# Editing a nanobody against prefoldin subunit alpha

The target was prefoldin subunit alpha from Candidatus Pacearchaeota.

Target sequence: MKEKNEIDAEKIFQLKLFEKRINELQQQIQVIEEKINEIEYLKNGLDEIENSNDKEILSQIGPGIFVKTKLIENKKVFVDIGSKNICEKSIEEAKEFLTRQIKKIRDVREELVEEIEKIIKNLQEGKF

Starting nanobody, numbered sequentially along the chain: EVQLVESGGGLVQAGGSLRLSCVASGITLNRYENAWYRQPPGNERDWVATIKRDDTSPADSVKGRFTVSRDNAKNTLYLQMNSLEPEDTATYYCWDDLLMIWGQGTLVTVSS

The two are predicted to dock like this:
Amino acid sequence: MKEKNEIDAEKIFQLKLFEKRINELQQQIQVIEEKINEIEYLKNGLDEIENSNDKEILSQIGPGIFVKTKLIENKKVFVDIGSKNICEKSIEEAKEFLTRQIKKIRDVREELVEEIEKIIKNLQEGKF
Amino acid sequence: EVQLVESGGGLVQAGGSLRLSCVASGITLNRYENAWYRQPPGNERDWVATIKRDDTSPADSVKGRFTVSRDNAKNTLYLQMNSLEPEDTATYYCWDDLLMIWGQGTLVTVSS
């Protein structure tokens, strides 16, 4: 039979492991939430292009340096999909692609949240 | 920082075998989809194999010779390459579909 001090030390160690695991999961959630925000910002930019009647935009040519340009085409974009080939897509096709990506990320976020909830439930019930 | 780092490339004779590794840091590997791509010298990047949950799909050109797998405990994606041919010479890239990120690549050279 373990002494009381050994049992207390084992409990403290296990609580630290659970705390570390929760922190790791929360960090992963933050990373994927930042990706969702990035993708939503990109979708808003596609809407601005599609809805632009002015056709004049500021185009970045380097860090902090922009030139005023005229938009030649506001119904299509060119997307790099991970190959040397740049793929032409309509604004709507690009938005559909990005919307599907957000759904994938949200599903993973839900799995991470459920894992945290499981750990918290086990801690509240004293199951370690 | 989120990174994918490939390793295991090198020079091998035709008929030989290599195992490539892709270690993820800063994120758990995609519970939905991860893949291997390759870029032969002077050519476009080609799809090699995909793992989605527990389902794997090789490209026709590597079916029966290459096997993709994932070790979640080590946060690592693997590509086992058997019966290598000179046409398999390429830089091999790891891809995470969730974050849409690539690794830096690892060079595989297959000599005749």

All structures and changes in binding described here came from computation, not measurement.

## Round 1: leucine 98 to phenylalanine, leucine 99 to lysine

These CDR3 edits gave a large predicted loss, so the starting design remained the baseline. The binder's Leu98 had packed against target Lys104, Ile105 and Val108, and its Leu99 against target Lys35. The variant could not be placed reliably. The ring may have been too bulky, and the new lysine may have repelled Lys35.

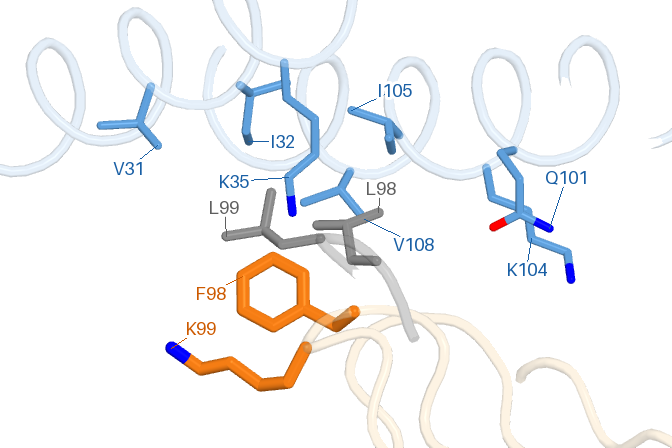
Leucine 98 to phenylalanine and leucine 99 to lysine near target Lys35 and Ile105, with old side chains gray, new ones orange and target residues blue. Throughout, dashed lines are the polar contacts of just the one model drawn; a bond that most other predictions lack is treated as absent in the text.

## Round 2: leucine 98 to methionine, leucine 99 to isoleucine

Predicted binding was weaker. Ile99 preserved the packing and backbone hydrogen bond with target Lys35. Met98 still touched target Gln101 and Ile105, but traded Lys104 and Val108 for Ile32. That rearrangement may explain the loss, though neither edit was tested alone.

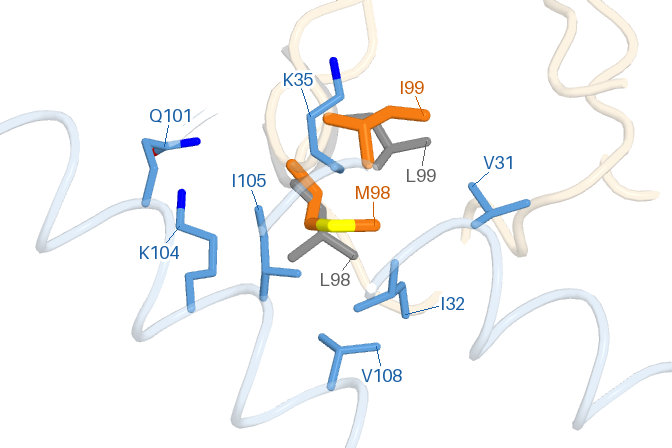
Leucine 98 to methionine and leucine 99 to isoleucine, with target Ile32, Lys35 and Ile105.

## Round 3: aspartate 97 to glutamine, leucine 98 to phenylalanine, leucine 99 to tryptophan

Predicted affinity fell sharply, and no dependable binding arrangement emerged. The binder's Asp97 had formed a salt bridge with target Lys104, which neutral glutamine cannot reproduce. The adjacent aromatic rings may also have crowded CDR3 against the target's helices.

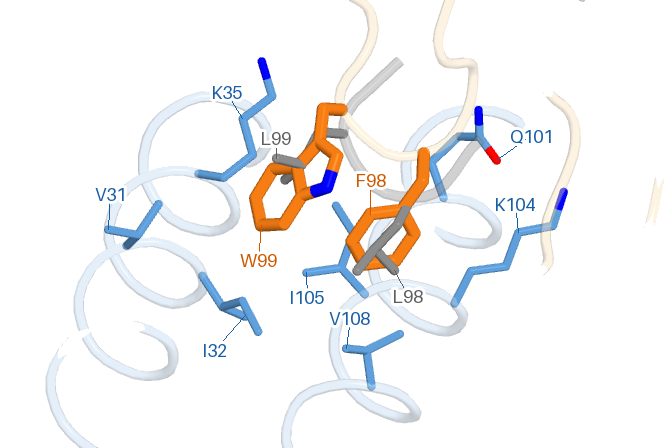
Leucine 98 to phenylalanine and leucine 99 to tryptophan, with target Lys35 and Val108.

## Round 4: arginine 31 to tyrosine, arginine 53 to lysine

The pair produced a predicted gain and became the baseline. In CDR1, Arg31 had formed salt bridges with target Glu111 and Glu115, but sat close to the target's positive Arg21. Tyr31 gave up those bridges, hydrogen-bonded to Arg21 and kept the packing on target Leu112. Relief of repulsion plausibly helped, although the CDR2 edit cannot be discounted just because position 53 made no persistent contact.

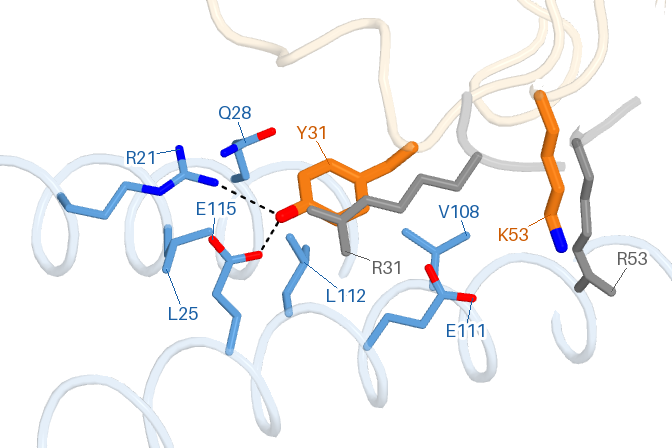
Arginine 31 to tyrosine and arginine 53 to lysine, with target Arg21, Glu111 and Leu112.

## Round 5: tyrosine 31 to asparagine, aspartate 97 to serine

A large predicted loss followed. Asn31, probably too short, let go of target Arg21 and Leu112. Ser97 retained the backbone hydrogen bond to target Gln101 but lost the salt bridge to Lys104. Either loss could have mattered.

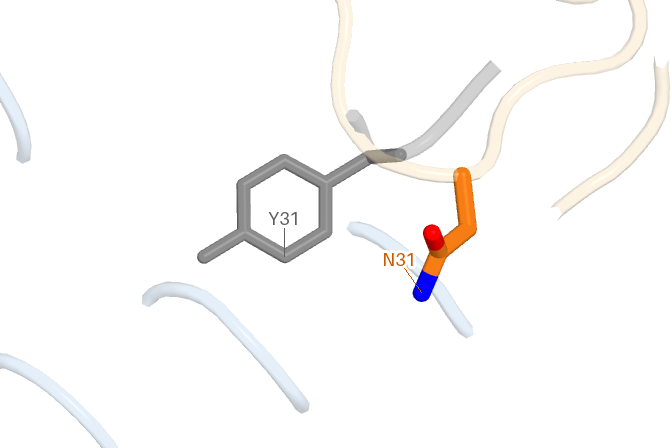
Tyrosine 31 to asparagine, with no target residue near enough to draw.

## Round 6: aspartate 97 to asparagine, leucine 98 to arginine

Binding was predicted to be much weaker, with the nanobody's position left uncertain. The edits removed the acid paired with target Lys104 and put a positive charge where leucine had packed against that same lysine. Electrostatics therefore offered a likely explanation.

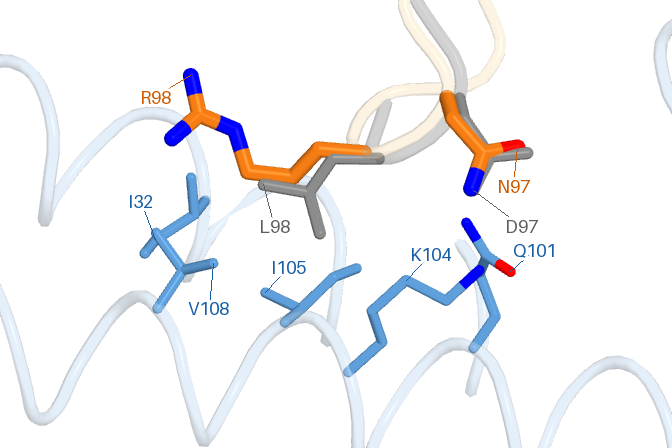
Leucine 98 to arginine and aspartate 97 to asparagine, overlaid on the baseline pose by target Gln101 and Lys104.

## Round 7: glycine 26 to tyrosine, methionine 100 to leucine

Predicted affinity was essentially unchanged, and the baseline stood. Leu100 packed against target Phe97 and Gln101 as methionine had, suggesting that either hydrophobic side chain could serve. Tyr26 added packing on target Val31, which glycine had only grazed, without evident benefit.

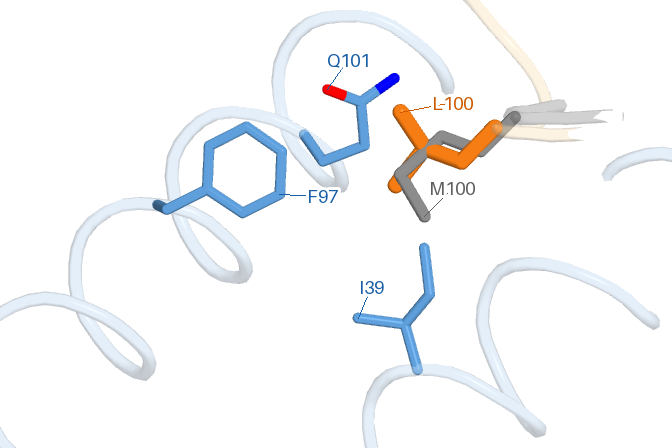
Methionine 100 to leucine, with target Phe97 and Gln101.

## Round 8: isoleucine 27 to phenylalanine, threonine 28 to asparagine, leucine 99 to lysine

The predicted loss was large, and no convincing complex formed. In the baseline, Ile27 only brushed the target, while Thr28 made a backbone hydrogen bond to target Gln28. Leu99 lay against target Val31 and Lys35, so charge repulsion from its replacement was again a suspect.

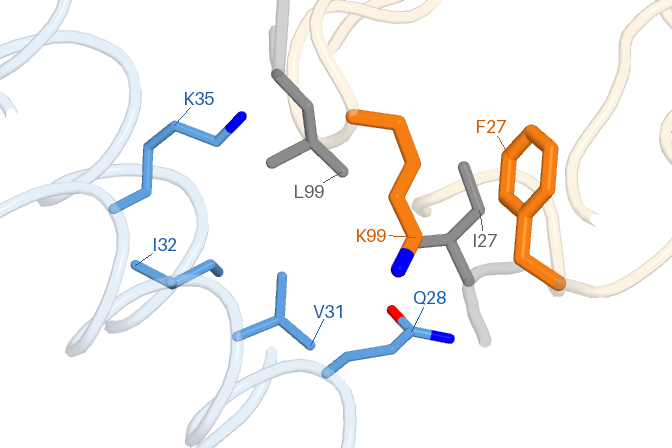
Leucine 99 to lysine and isoleucine 27 to phenylalanine, with target Gln28, Val31 and Lys35.

## Round 9: tyrosine 31 to aspartate, leucine 98 to phenylalanine

Predicted affinity dropped steeply. Asp31 lost tyrosine's contacts and formed no salt bridge with target Arg21, perhaps for lack of reach. Phe98 packed on target Ile32, Ile105 and Val108 but left Lys104. The nanobody also shifted, breaking the hydrogen bond between its Thr28 and target Gln28.

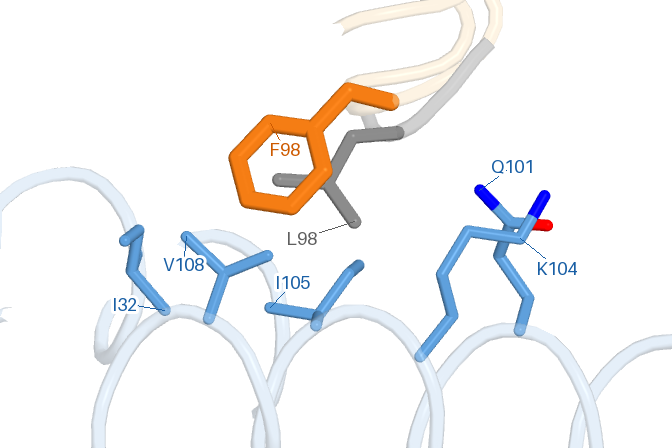
Leucine 98 to phenylalanine, with target Ile32, Ile105 and Val108.

## Round 10: tyrosine 31 to arginine, aspartate 97 to phenylalanine

Here predicted binding was far weaker, and the placement unreliable. Arginine presumably brought back the repulsion from target Arg21, but the starting design had bound in the model despite it. That pointed toward Phe97 on the binder, which could not form a salt bridge with target Lys104.

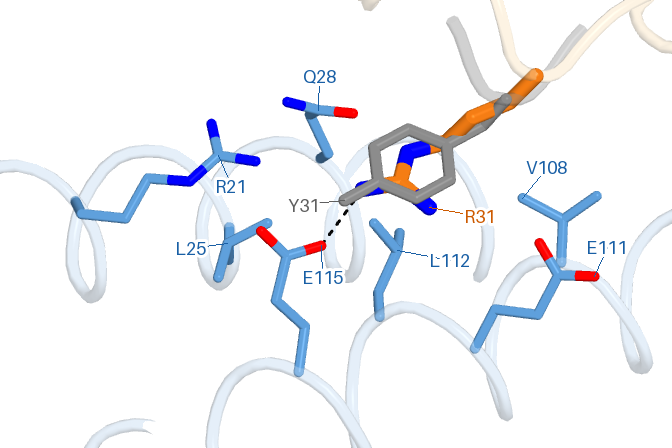
Tyrosine 31 to arginine, with target Arg21, Glu111 and Glu115.

## Round 11: tyrosine 31 to asparagine, leucine 99 to lysine

This combination brought a large predicted loss and no trustworthy pose. It removed the ring that had reached target Arg21 and Leu112, and introduced a positive charge near target Lys35. Both edits had appeared in earlier losses, always in company, so their shares remained unclear.

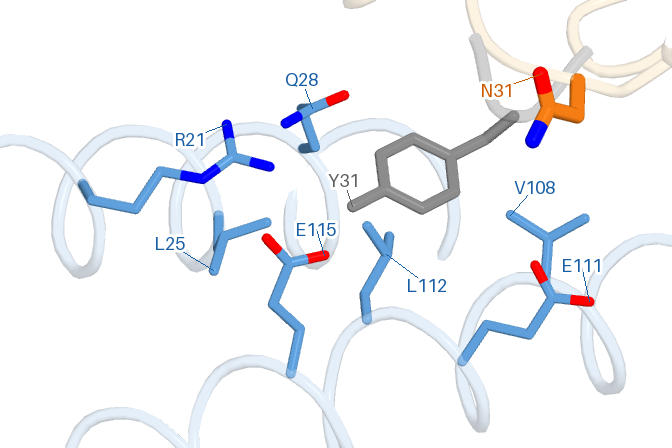
Tyrosine 31 to asparagine, overlaid on the baseline pose near target Arg21 and Leu112.

## Round 12: isoleucine 27 to leucine, methionine 100 to proline

Predicted affinity fell a long way. Position 27 remained peripheral, but Pro100 lost methionine's packing on target Phe97 and Gln101. The binder's Asp97 also lost its backbone hydrogen bond to Gln101, and its Trp95 left target Gly82. Proline's constrained backbone may have distorted CDR3.

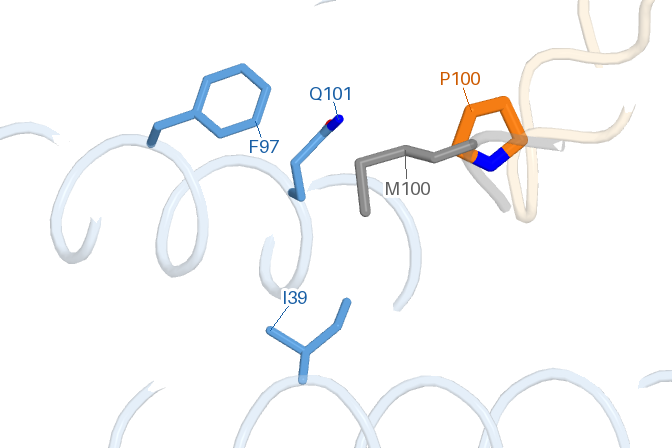
Methionine 100 to proline, with target Ile39, Phe97 and Gln101.

## Round 13: isoleucine 27 to threonine, aspartate 97 to tyrosine

The result was a large predicted loss, with no well-defined complex. Ile27 had scarcely touched the target, though it might have supported CDR1. The likelier cause was replacing the acid beside target Lys104 with a bulky neutral ring.

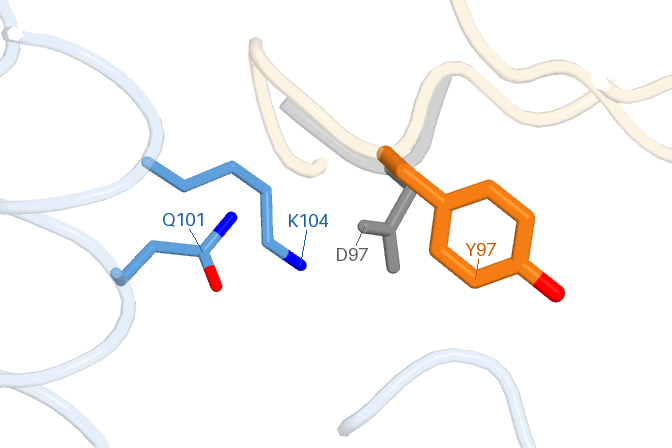
Aspartate 97 to tyrosine, overlaid on the baseline pose by target Gln101 and Lys104.

## Round 14: isoleucine 27 to leucine, threonine 28 to alanine, leucine 99 to asparagine

Predicted binding weakened greatly. Leu27 stayed marginal, and Ala28 kept the backbone hydrogen bond to target Gln28. Asn99 held on to target Lys35 but no longer covered Val31, and neighboring Leu98 lost its hydrogen bond to target Gln101. These modest changes only partly explained so large a loss.

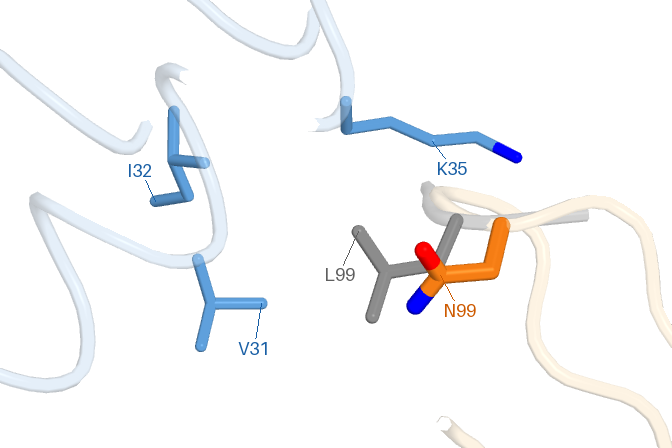
Leucine 99 to asparagine, with target Val31 and Lys35.

## Round 15: tyrosine 31 to tryptophan, tyrosine 32 to glutamine, leucine 98 to phenylalanine

Affinity was predicted to fall substantially. Trp31 left target Arg21 and Leu112 for Gln28, Ile32 and Val108, while the binder's Gln32, like the tyrosine before it, made little contact. Phe98 packed on that same hydrophobic patch but lost the hydrogen bond to target Gln101. The larger rings may have competed for space.

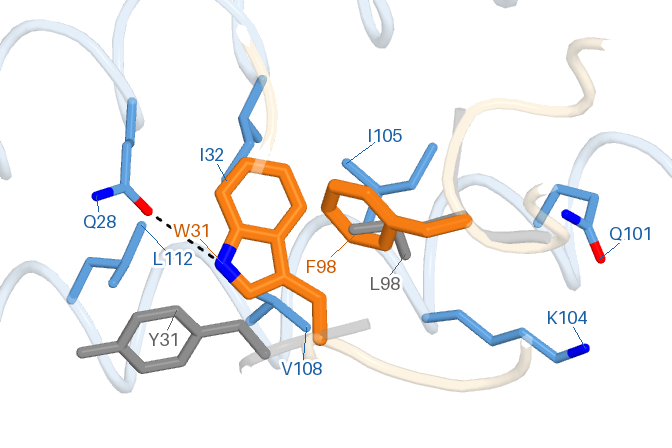
Leucine 98 to phenylalanine and tyrosine 31 to tryptophan, with target Gln28, Ile32 and Val108.

## Round 16: tryptophan 95 to tyrosine, leucine 99 to glutamate

These edits led to a large predicted loss. Glu99 formed a salt bridge with target Lys35, but approached the negative Glu38 and lost both the Val31 packing and the backbone hydrogen bond. Tyr95 gave up tryptophan's packing on target loop residues Ile81 and Gly82, and the nanobody moved. The new salt bridge apparently could not compensate.

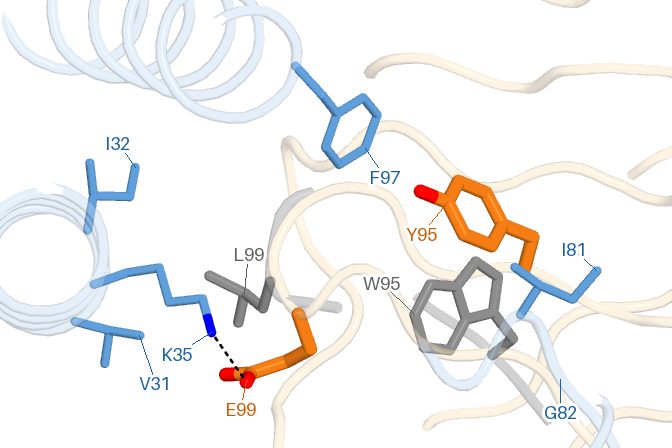
Leucine 99 to glutamate and tryptophan 95 to tyrosine, with target Lys35, Ile81 and Gly82.

## Round 17: threonine 28 to glutamate, serine 57 to aspartate, leucine 98 to asparagine

Predicted affinity rose, and all three edits entered the baseline. Glu28 added a salt bridge to target Arg21 and further contact with Gln28, despite lying near the target's Glu24. Asn98 lost leucine's contacts with target Gln101 and Ile105, but hydrogen-bonded to the Lys104 backbone and stayed against Val108. Position 57 remained out of steady contact. The salt bridge was a plausible contributor, though not isolated.

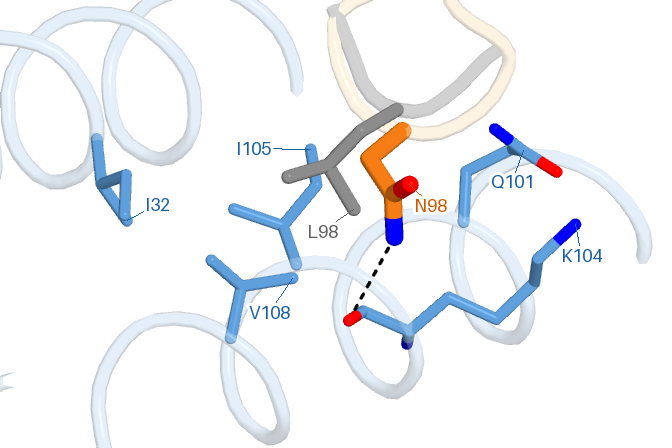
Leucine 98 to asparagine, with target Lys104 and Val108.

## Round 18: tyrosine 32 to phenylalanine, asparagine 98 to aspartate

Predicted binding was stronger, making this variant the baseline. Asp98 formed a salt bridge with target Lys104, recovered the backbone hydrogen bond to Gln101, and packed on Ile105 and Val108. The binder's Phe32 added target Ile32 to its existing Val108 contact. Charge pairing and a more hydrophobic ring could both have helped.

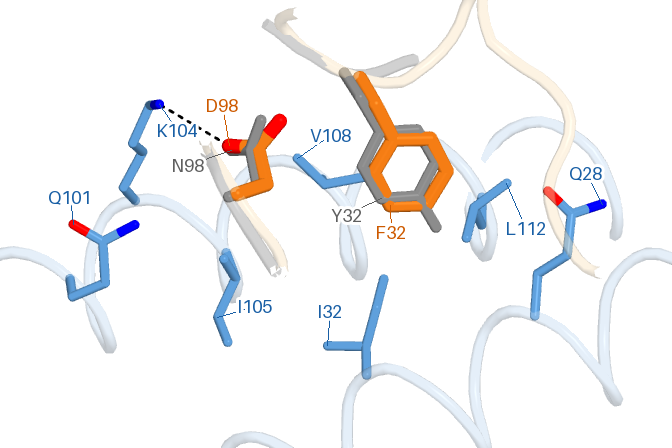
Asparagine 98 to aspartate and tyrosine 32 to phenylalanine, with target Ile32, Lys104 and Val108.

## Round 19: asparagine 34 to leucine, proline 58 to tyrosine

Predicted affinity held about level, so neither edit was kept. Neither position touched the target consistently before or after, which fitted the lack of effect.

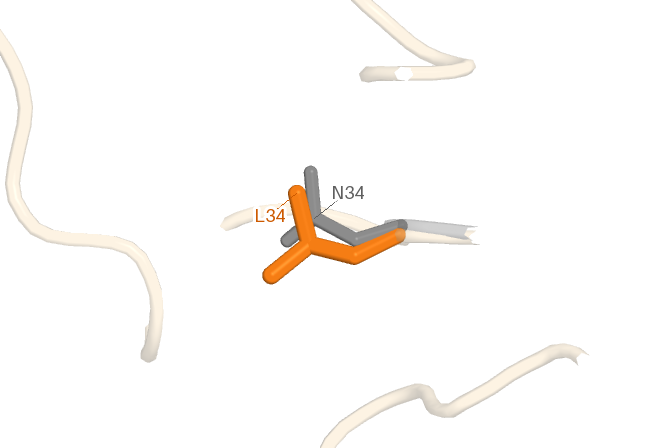
Asparagine 34 to leucine, with no target residue close enough to show.

## The final design and what the target wants

The best design came from round 18. It carried Glu28, Tyr31, Phe32, Lys53, Asp57 and Asp98, and its predicted binding was far stronger than the starting design's, with a confidently modelled interface.

Final sequence: EVQLVESGGGLVQAGGSLRLSCVASGIELNYFENAWYRQPPGNERDWVATIKKDDTDPADSVKGRFTVSRDNAKNTLYLQMNSLEPEDTATYYCWDDDLMIWGQGTLVTVSS

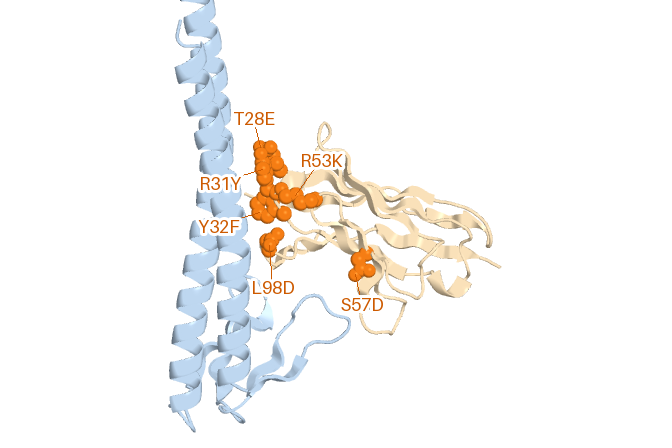
The final complex, with the target pale blue, the binder pale orange and side chains that differ from the start as orange spheres.

The predictions favored acids facing the target's basic residues: binder Glu28 at Arg21, and Asp97 and Asp98 at Lys104. In the final model, binder Glu33 also paired with Lys104, and Lys53 with target Glu111.

Hydrophobic packing complemented those charges. Binder position 31 did best as tyrosine, reaching target Arg21 and Leu112, and position 32 as phenylalanine, against Ile32 and Val108. Leucine suited position 99, over target Val31 and Lys35, and methionine or leucine suited position 100, against Phe97. The binder's Trp95 and framework residues Tyr37, Arg45 and Trp102 held the target loop around Gly82.

The predictions argued against removing binder Asp97, shortening Tyr31, or placing phenylalanine or arginine at 98, charged or polar residues at 99, or proline at 100. Because every round combined edits, these preferences remain inferences about individual positions.